Q: How does an antibody grip a surface where greasy helical side chains lie among charged ones, beside a loop with exposed backbone? The target is a putative Fis-like DNA-binding protein from Gammaproteobacteria.

Target sequence: MDVPSFEQEQSGEPASSGNLASGCVLAESVRNALDQYFETLDGQSSHDLYALVMNEVERPLLACVLERCNGNQSRAAALLGLNRATLRKKLRAHGLISENGHGNGNGAQR

Starting Fv: VH: EVQLVESGGGLVQPGGSLRLSCAASGFTSSSLDMHWVRQAPGKGLEWVAYINTKEDATYYADSVKGRFTISADTSKNTAYLQMNSLRAEDTAVYYCARIDTGSKNPLSSYGGFAYWGQGTLVTVSS VL: DIQMTQSPSSLSASVGDRVTITCRASQSIIIYLAWYQQKPGKAPKLLIYSAIILQSGVPSRFSGSRSGTDFTLTISSLQPEDFATYYCQQGYELPYTFGQGTKVEIK

Here is the predicted structure of the unmutated complex.
């Protein structure tokens, strides 16, 4: 019955929205940071760029969302679309929550 | 001007306690992230503890876990290291240190320990 | 924990020599490596961070490089004031760990 419009008369711009502008800002930020990084390398090679960029983006993403959730990890996990165990592992890896004192790992805990 | 000043070191018997302070000045951040790093006489550097005051998170080296407690008073820009059940192997110069987040690397928040205090000596001896 | 194996433990060199100190990480630390210089009785001084980036105020004769988990600090032309002990340190994951140090003596 109703077919999603396949015709976009023109406009070159996709159906514009503030979300597109936000996405463009993120893309520009990543591009600008990489351009400056390559200038800092001054011809030296870089080999772990994907891991570096993803790790550095992940840290502020998790920190910001956790702050918006007032430290509630379950709410942060839901907002991020991660299961809670995965989020907790990532938060520990980034130093964003304390090491658990409840007997995890090798040691017995009280 | 950015500055870190440790205090509270001294001579203490095994099993005793000391509290070290690290006063920070010249920083404009509302959070106070601080590391403690120690160096035994004639030995290398050993990381000891970290506090992230914004996230209220603490971390410890295995060698001090359960005996040392790091804390901070952000209103005074001061971090503390409470050292309990001290042992001879805790004898060291204790430094506080901070990472420079204003590094030239636009892709990394890790700028190394750019700021160090001059250290305070803790001697644990009978 | 990530172990940082530094070599040599000591070396002697003449003023003007090229000096190379190496540090190997026990696992990937990406580029989260720093180099420090320490003189007797003083706090460590940051030389290089992010494996290759020279800290502000550090002479350009110091440089860092990386190949996989092997990291190198190079002093292109050793000066008398470069007599010191040098440490590498990983900042990838807590607990942060240091190499055991390299003492550089000028002959």
């Amino acid at each position: 019955m109703d077919v999603p419009s396949f015709e976009q008369e023109q406009s070159g711009e996709p159906a514009s929205s503030g979300n597109l502008a936000s996405g463009c800002v993120l893309a520009e930020s990543v591009r600008n940071a990489l351009d400056q990084y390559f200038e800092t390398l001054d011809g030296q090679s870089s080999h772990d760029l994907y891991a570096l960029v993803m790790n550095e983006v992940e840290r502020p993403l998790l920190a910001c969302v956790l702050e918006r959730c007032n430290g509630n990890q379950s709410r942060a996990a839901a907002l991020l679309g991660l299961n809670r165990a995965t989020l907790r592992k990532k938060l520990r890896a980034h130093g964003l929550i304390s090491e658990n004192g409840h007997g995890n790992g090798n040691g017995a805990q009280r | 001007e950015v500055q870190l000043v440790e205090s509270g070191g001294g001579l203490v018997q095994p099993g005793g306690s000391l509290r070290l302070s690290c006063a920070a000045s010249g920083f404009t951040s509302s959070s106070l992230d601080m590391h403690w790093v120690r160096q035994a006489p004639g030995k290398g550097l050993e990381w000891v503890a970290y506090i992230n005051t914004k996230e209220d998170a603490t971390y410890y080296a295995d060698s001090v876990k359960g005996r040392f407690t790091i804390s901070a008073d952000t209103s005074k820009n001061t971090a503390y290291l409470q050292m309990n059940s001290l042992r001879a192997e805790d004898t060291a110069v204790y430094y506080c240190a901070r990472i420079d987040t204003g590094s030239k690397n636009p892709l990394s928040s890790y700028g190394g320990f750019a700021y160090w205090g001059q250290g305070t000596l803790v001697t644990v001896s009978s | 924990d990530i172990q940082m194996t530094q070599s040599p433990s000591s070396l002697s060199a003449s003023v003007g020599d090229r000096v190379t100190i190496t540090c190997r990480a026990s696992q990937s630390i990406i580029i989260y490596l720093a180099w420090y210089q320490q003189k007797p009785g003083k706090a460590p001084k940051l030389l290089i961070y992010s494996a290759i980036i020279l800290q502000s105020g550090v002479p350009s004769r110091f440089s860092g490089s990386r190949s996989g988990t092997d990291f190198t600090l190079t002093i292109s032309s050793l000066q008398p004031e470069d007599f010191a002990t040098y440490y590498c340190q990983q900042g990838y994951e807590l607990p942060y760990t240091f190499g055991q140090g390299t003492k550089v003596e000028i002959k």

A: It has to cover the nonpolar patches while giving buried polar groups partners. Every structure and binding outcome here is computed, and none is measured. H: and L: mark heavy- and light-chain residues, target residues have no prefix, and numbering is sequential along each chain.

Q: What's the predicted binding outcome of H:K54Y, H:A57S and L:Y32R?

A: A large reduction, so the starting design remains the current lead. In it, H:K54 grazes E67, H:A57 rests on I97, and L:Y32 covers L52 while hydrogen-bonding to N55 and E56. Losing that dual-purpose ring may be costly, but the variant cannot be placed reliably, so its contacts are unknown.

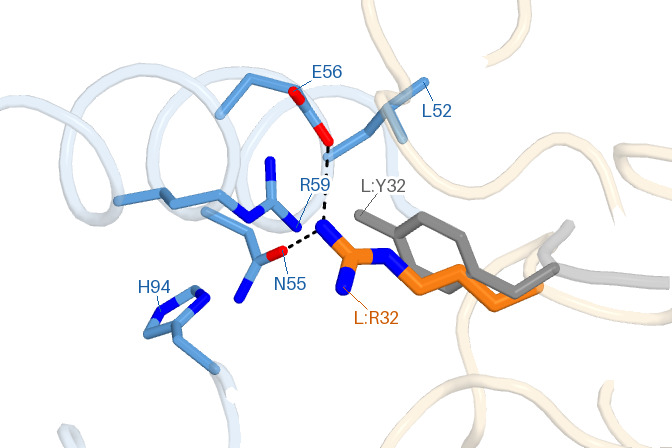
L:Y32R near L52, N55 and E56, with the old side chain gray, the new one orange and target residues blue. Throughout, dashed lines are the polar contacts of just the one model drawn; the text counts only contacts that most of the models share.

Q: Should H:D33E, H:E55F, L:I31L and L:I52L go into the affinity-maturation round?

A: Yes; they are predicted to boost binding, and this variant becomes the current lead. In CDR-H2, H:F55 keeps the glutamate's contact with L96 and adds A63, plausibly because a ring suits this nonpolar patch better than a charge. H:Y50 gains a hydrogen bond to the G95 backbone, while H:S108 loses one to E56. L:L52 still meets L41, L:L31 loosens against L52, and position H:33 stays out of contact. No single substitution can take the credit.

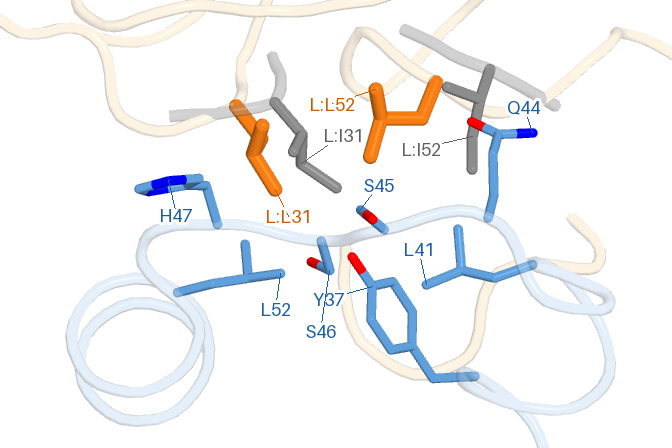
L:I52L and L:I31L near Y37, L41 and L52.

Q: Which direction does affinity move with H:Y50N, H:T58N, H:N105D and L:L52Y?

A: Downward in the model. The shorter H:N50 loses the bond to G95, a likely cost. H:N58 preserves its backbone bond to S98, and H:D105 still only brushes Y37. L:Y52 reaches Q44 as well as L41, but the set is left behind.

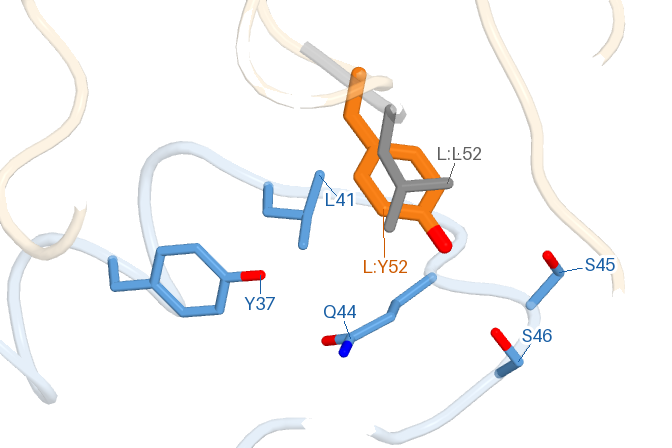
L:L52Y beside L41 and Q44.

Q: Up, down or flat: binding after H:Y50L, H:Y59N, L:I30F and L:I53V?

A: Far down, by prediction. H:L50 has no hydroxyl to offer G95. H:N59 keeps a bond to the I97 backbone but gives up the tyrosine's bond to R92 and its broad coverage of the loop. L:F30 trades N55 for D48, and L:V53 lets go of T40. The damage may be spread across both chains.

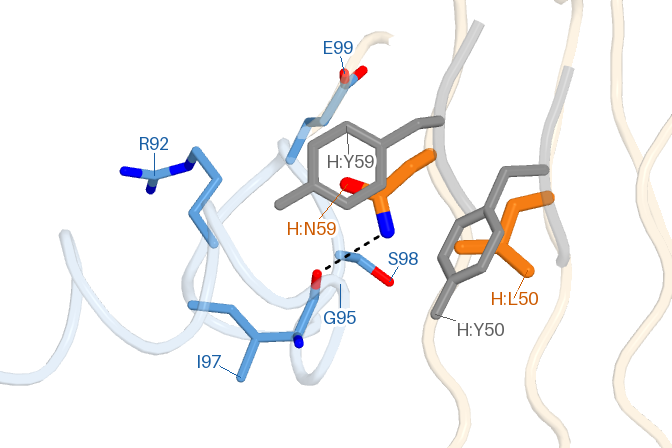
H:Y59N and H:Y50L near R92, G95 and I97.

Q: What's the outcome of H:K104R, H:N105D, H:S108G and L:Y92R?

A: No meaningful predicted shift, so the current lead stays. These positions in CDR-H3 and CDR-L3 touch the target faintly at most, before and after. H:S109 loses its bonds to E56, perhaps offset by H:L107 settling against E56 and H:Y110 against R59.

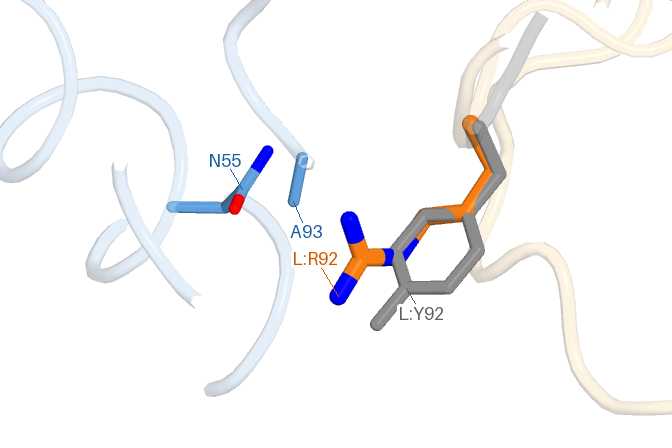
L:Y92R near N55 and A93.

Q: Should H:N105V, H:S108A and H:G112Y go into the maturation round?

A: Yes; they seem to boost modelled binding, and all pass into the current lead. Where asparagine only skimmed Y37, H:V105 sits against T40, whose methyl group may suit a small nonpolar neighbor. H:A108 remains at the edge of E56, and position H:112 still makes no steady contact. Elsewhere, H:T58 gains a backbone bond with E99, H:L107 meets E56 and H:Y110 meets R59, though some contacts with A33, Y37 and I97 lapse. The gain belongs to the set.

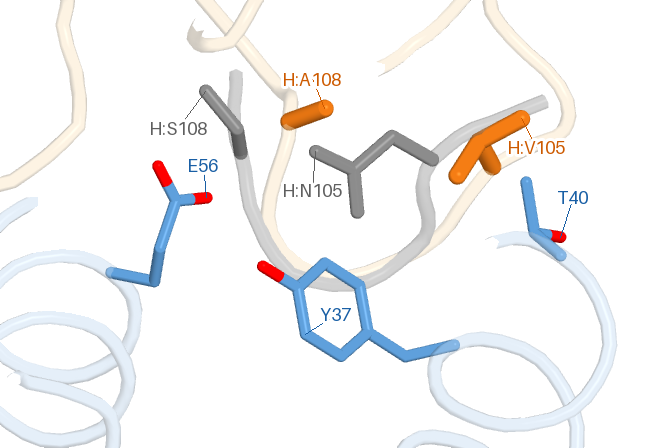
H:N105V and H:S108A near Y37, T40 and E56.

Q: Which way does affinity move with H:D56N, H:L107P and H:Y110R?

A: Downward, as computed. H:L107 lies against Y37, L52, V53 and E56, whereas the compact proline retains only Y37 and L52. H:R110 gives up the tyrosine's hydrogen bond to N55 and brings positive charge near R59. Either could hurt. H:N56 keeps the backbone bond to S98.

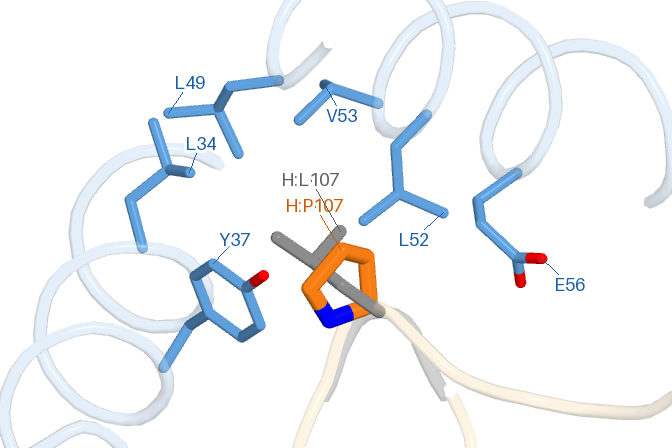
H:L107P among Y37, L52, V53 and E56.

Q: Up, down or flat after H:A57F, H:A108D and H:Y110R?

A: The prediction is steeply down. H:F57 spreads beyond I97 across G95 to S98, but the bonds from H:Y50 to G95 and H:T58 to E99 disappear, suggesting that the ring displaces the loop. H:D108 puts an acid near E56, and H:R110 again faces R59, so repulsion may contribute.

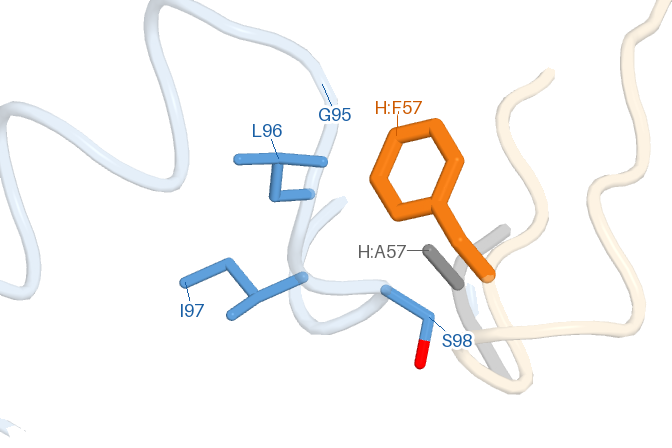
H:A57F against G95, L96, I97 and S98.

Q: What's the binding outcome of H:F55W, H:K104Y and L:I30N?

A: A large predicted reduction. H:W55 keeps A63, L66 and L96 but loses the phenylalanine's contact with E67. L:I30 nestles against A51, L52 and N55, while the polar L:N30 hardly engages this largely nonpolar spot, a plausible cost. A new hydrogen bond from H:Y104 to Q36 does not rescue the variant.

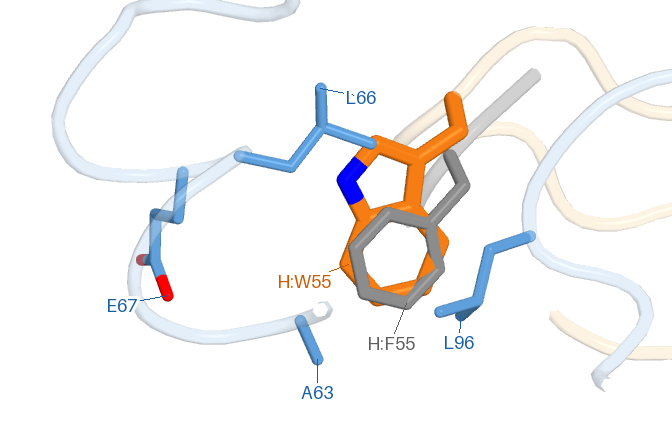
H:F55W beside A63, L66, E67 and L96.

Q: Should H:Y59M, H:V105A and L:I30F go forward?

A: No; they are expected to undermine binding severely. H:M59 retains E99 but loses S98 and cannot make the hydroxyl bond to the R92 backbone. H:A105 falls short of T40. L:F30 shifts toward D48 and off L52 and N55, hinting that a ring fits less well here than isoleucine.

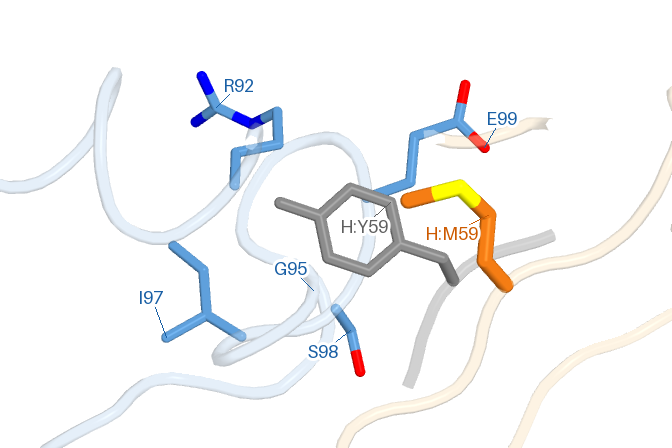
H:Y59M near R92, S98 and E99.

Q: Which direction does affinity take with H:E33D, H:A108S, L:L31M and L:L52I?

A: Nowhere; predicted affinity stays put, as does the current lead. H:D33 remains out of contact and H:S108 marginal at E56. L:M31 exchanges faint contacts for a firmer one with H47, and L:I52 keeps L41 while adding a backbone bond to Q44. Three of these restore starting residues, suggesting that the earlier gains depend more on other positions.

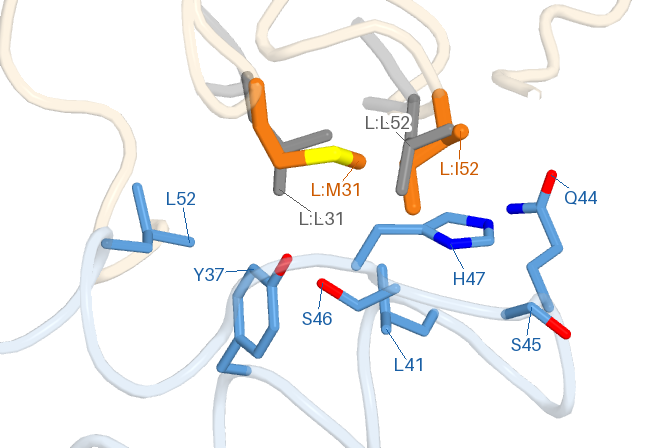
L:L52I and L:L31M near L41, Q44 and H47.

Q: Up, down or flat with H:F55L, L:S28T and L:Y32N?

A: Sharply down in the model. H:L55 holds only L96, giving up A63, L66 and E67. L:N32 loses the tyrosine's hydrogen bonds to N55 and E56 and scarcely reaches L52. Position L:28 is out of contact either way, so the lost rings are the likelier causes.

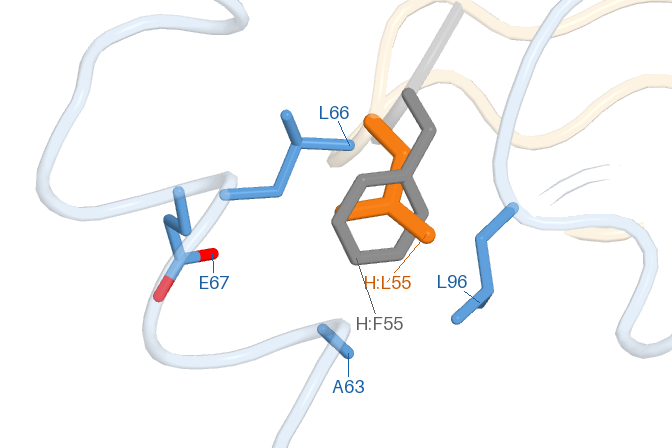
H:F55L near A63, L66, E67 and L96.

Q: What's the outcome of H:K54Y, H:A57F and L:L94A?

A: A large computed reduction. H:Y54 replaces the lysine's salt bridge to E67 with a hydrogen bond. H:F57 reaches L66 and L96 while H:F55 loses L96, so the rings may compete for space. Position L:94 stays peripheral.

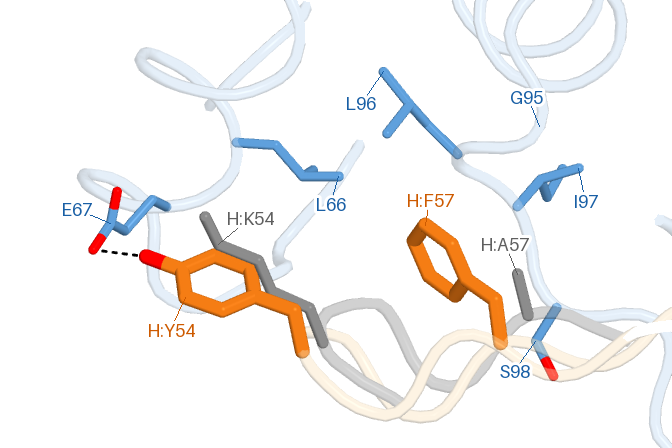
H:A57F and H:K54Y near L66, E67, L96 and I97.

Q: Should H:Y50G, H:L107R, H:S109G and L:Y96L enter the maturation round?

A: No; predicted binding suffers heavily. H:G50 abandons G95, and H:G109 loses the serine's bonds to E56. H:R107 makes a backbone bond to E56 but leaves Y37, L52 and V53, a patch probably ill suited to charge. Position L:96 has no steady contact before or after.

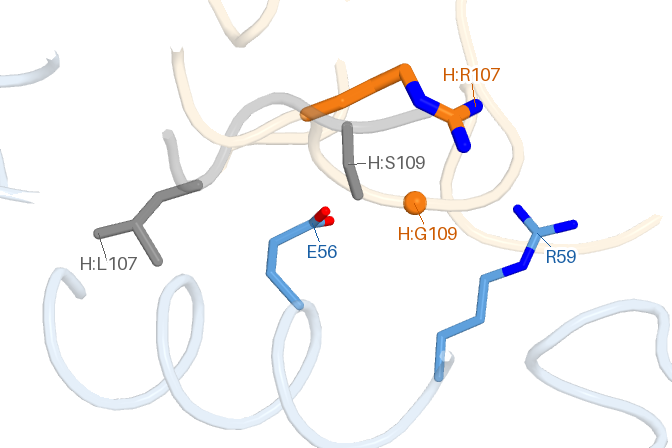
H:L107R and H:S109G near E56 and R59, with the old binder laid onto the new pose.

Q: Which way does affinity go with H:T101S, H:A108S, H:Y112P and L:L52I?

A: Downward, by prediction, and the contacts do not explain it. Positions H:101 and H:112 stay off the target, H:S108 still grazes E56, and L:I52 keeps L41. Proline might reshape CDR-H3, but that is conjecture.

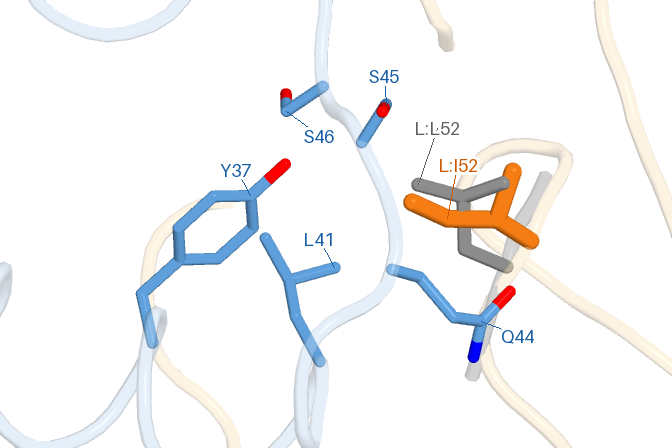
L:L52I beside L41 and Q44.

Q: Which design comes out best overall?

A: The one carrying H:D33E, H:E55F, H:N105V, H:S108A, H:G112Y, L:I31L and L:I52L. Its predicted binding is far better than the start's, with a confidently modelled interface.

Its sequence: VH: EVQLVESGGGLVQPGGSLRLSCAASGFTSSSLEMHWVRQAPGKGLEWVAYINTKFDATYYADSVKGRFTISADTSKNTAYLQMNSLRAEDTAVYYCARIDTGSKVPLASYGYFAYWGQGTLVTVSS VL: DIQMTQSPSSLSASVGDRVTITCRASQSIILYLAWYQQKPGKAPKLLIYSALILQSGVPSRFSGSRSGTDFTLTISSLQPEDFATYYCQQGYELPYTFGQGTKVEIK

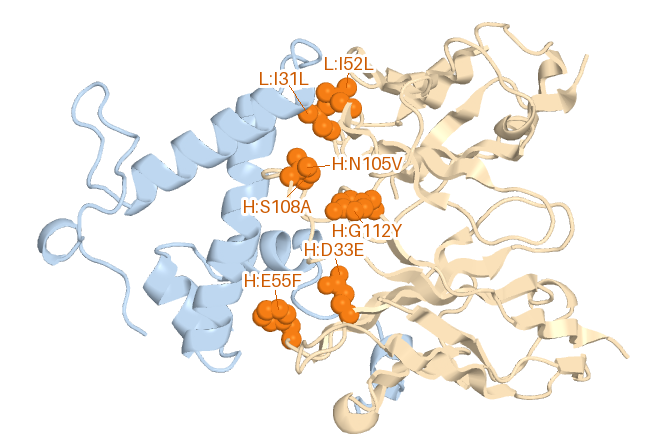
The whole final complex, target pale blue and binder pale orange, with side chains that differ from the start as orange spheres.

Q: What does this target want from a binder?

A: The substitutions come in groups, so preferences at single positions are inferences. The predictions favor nonpolar cover on the helices: phenylalanine at H:55 over A63, L66 and L96, leucine at H:107 against Y37, L52 and V53, valine at H:105 beside T40, and isoleucine at L:30 against A51 and L52.

They favor tyrosines where a ring and a hydrogen bond can work together: H:Y50 and H:Y59 at the backbone of G95 and R92, and L:Y32 and H:Y110 around N55. H:S109 bonds to E56, and the best design pairs H:K54, H:K65 and L:R66 with E67, E99 and D48.

They disfavor bulk at H:57, like charges beside R59 or E56, and shrinking the side chains that carry the interface. Extra contact appears to be worth little when it disturbs those anchors.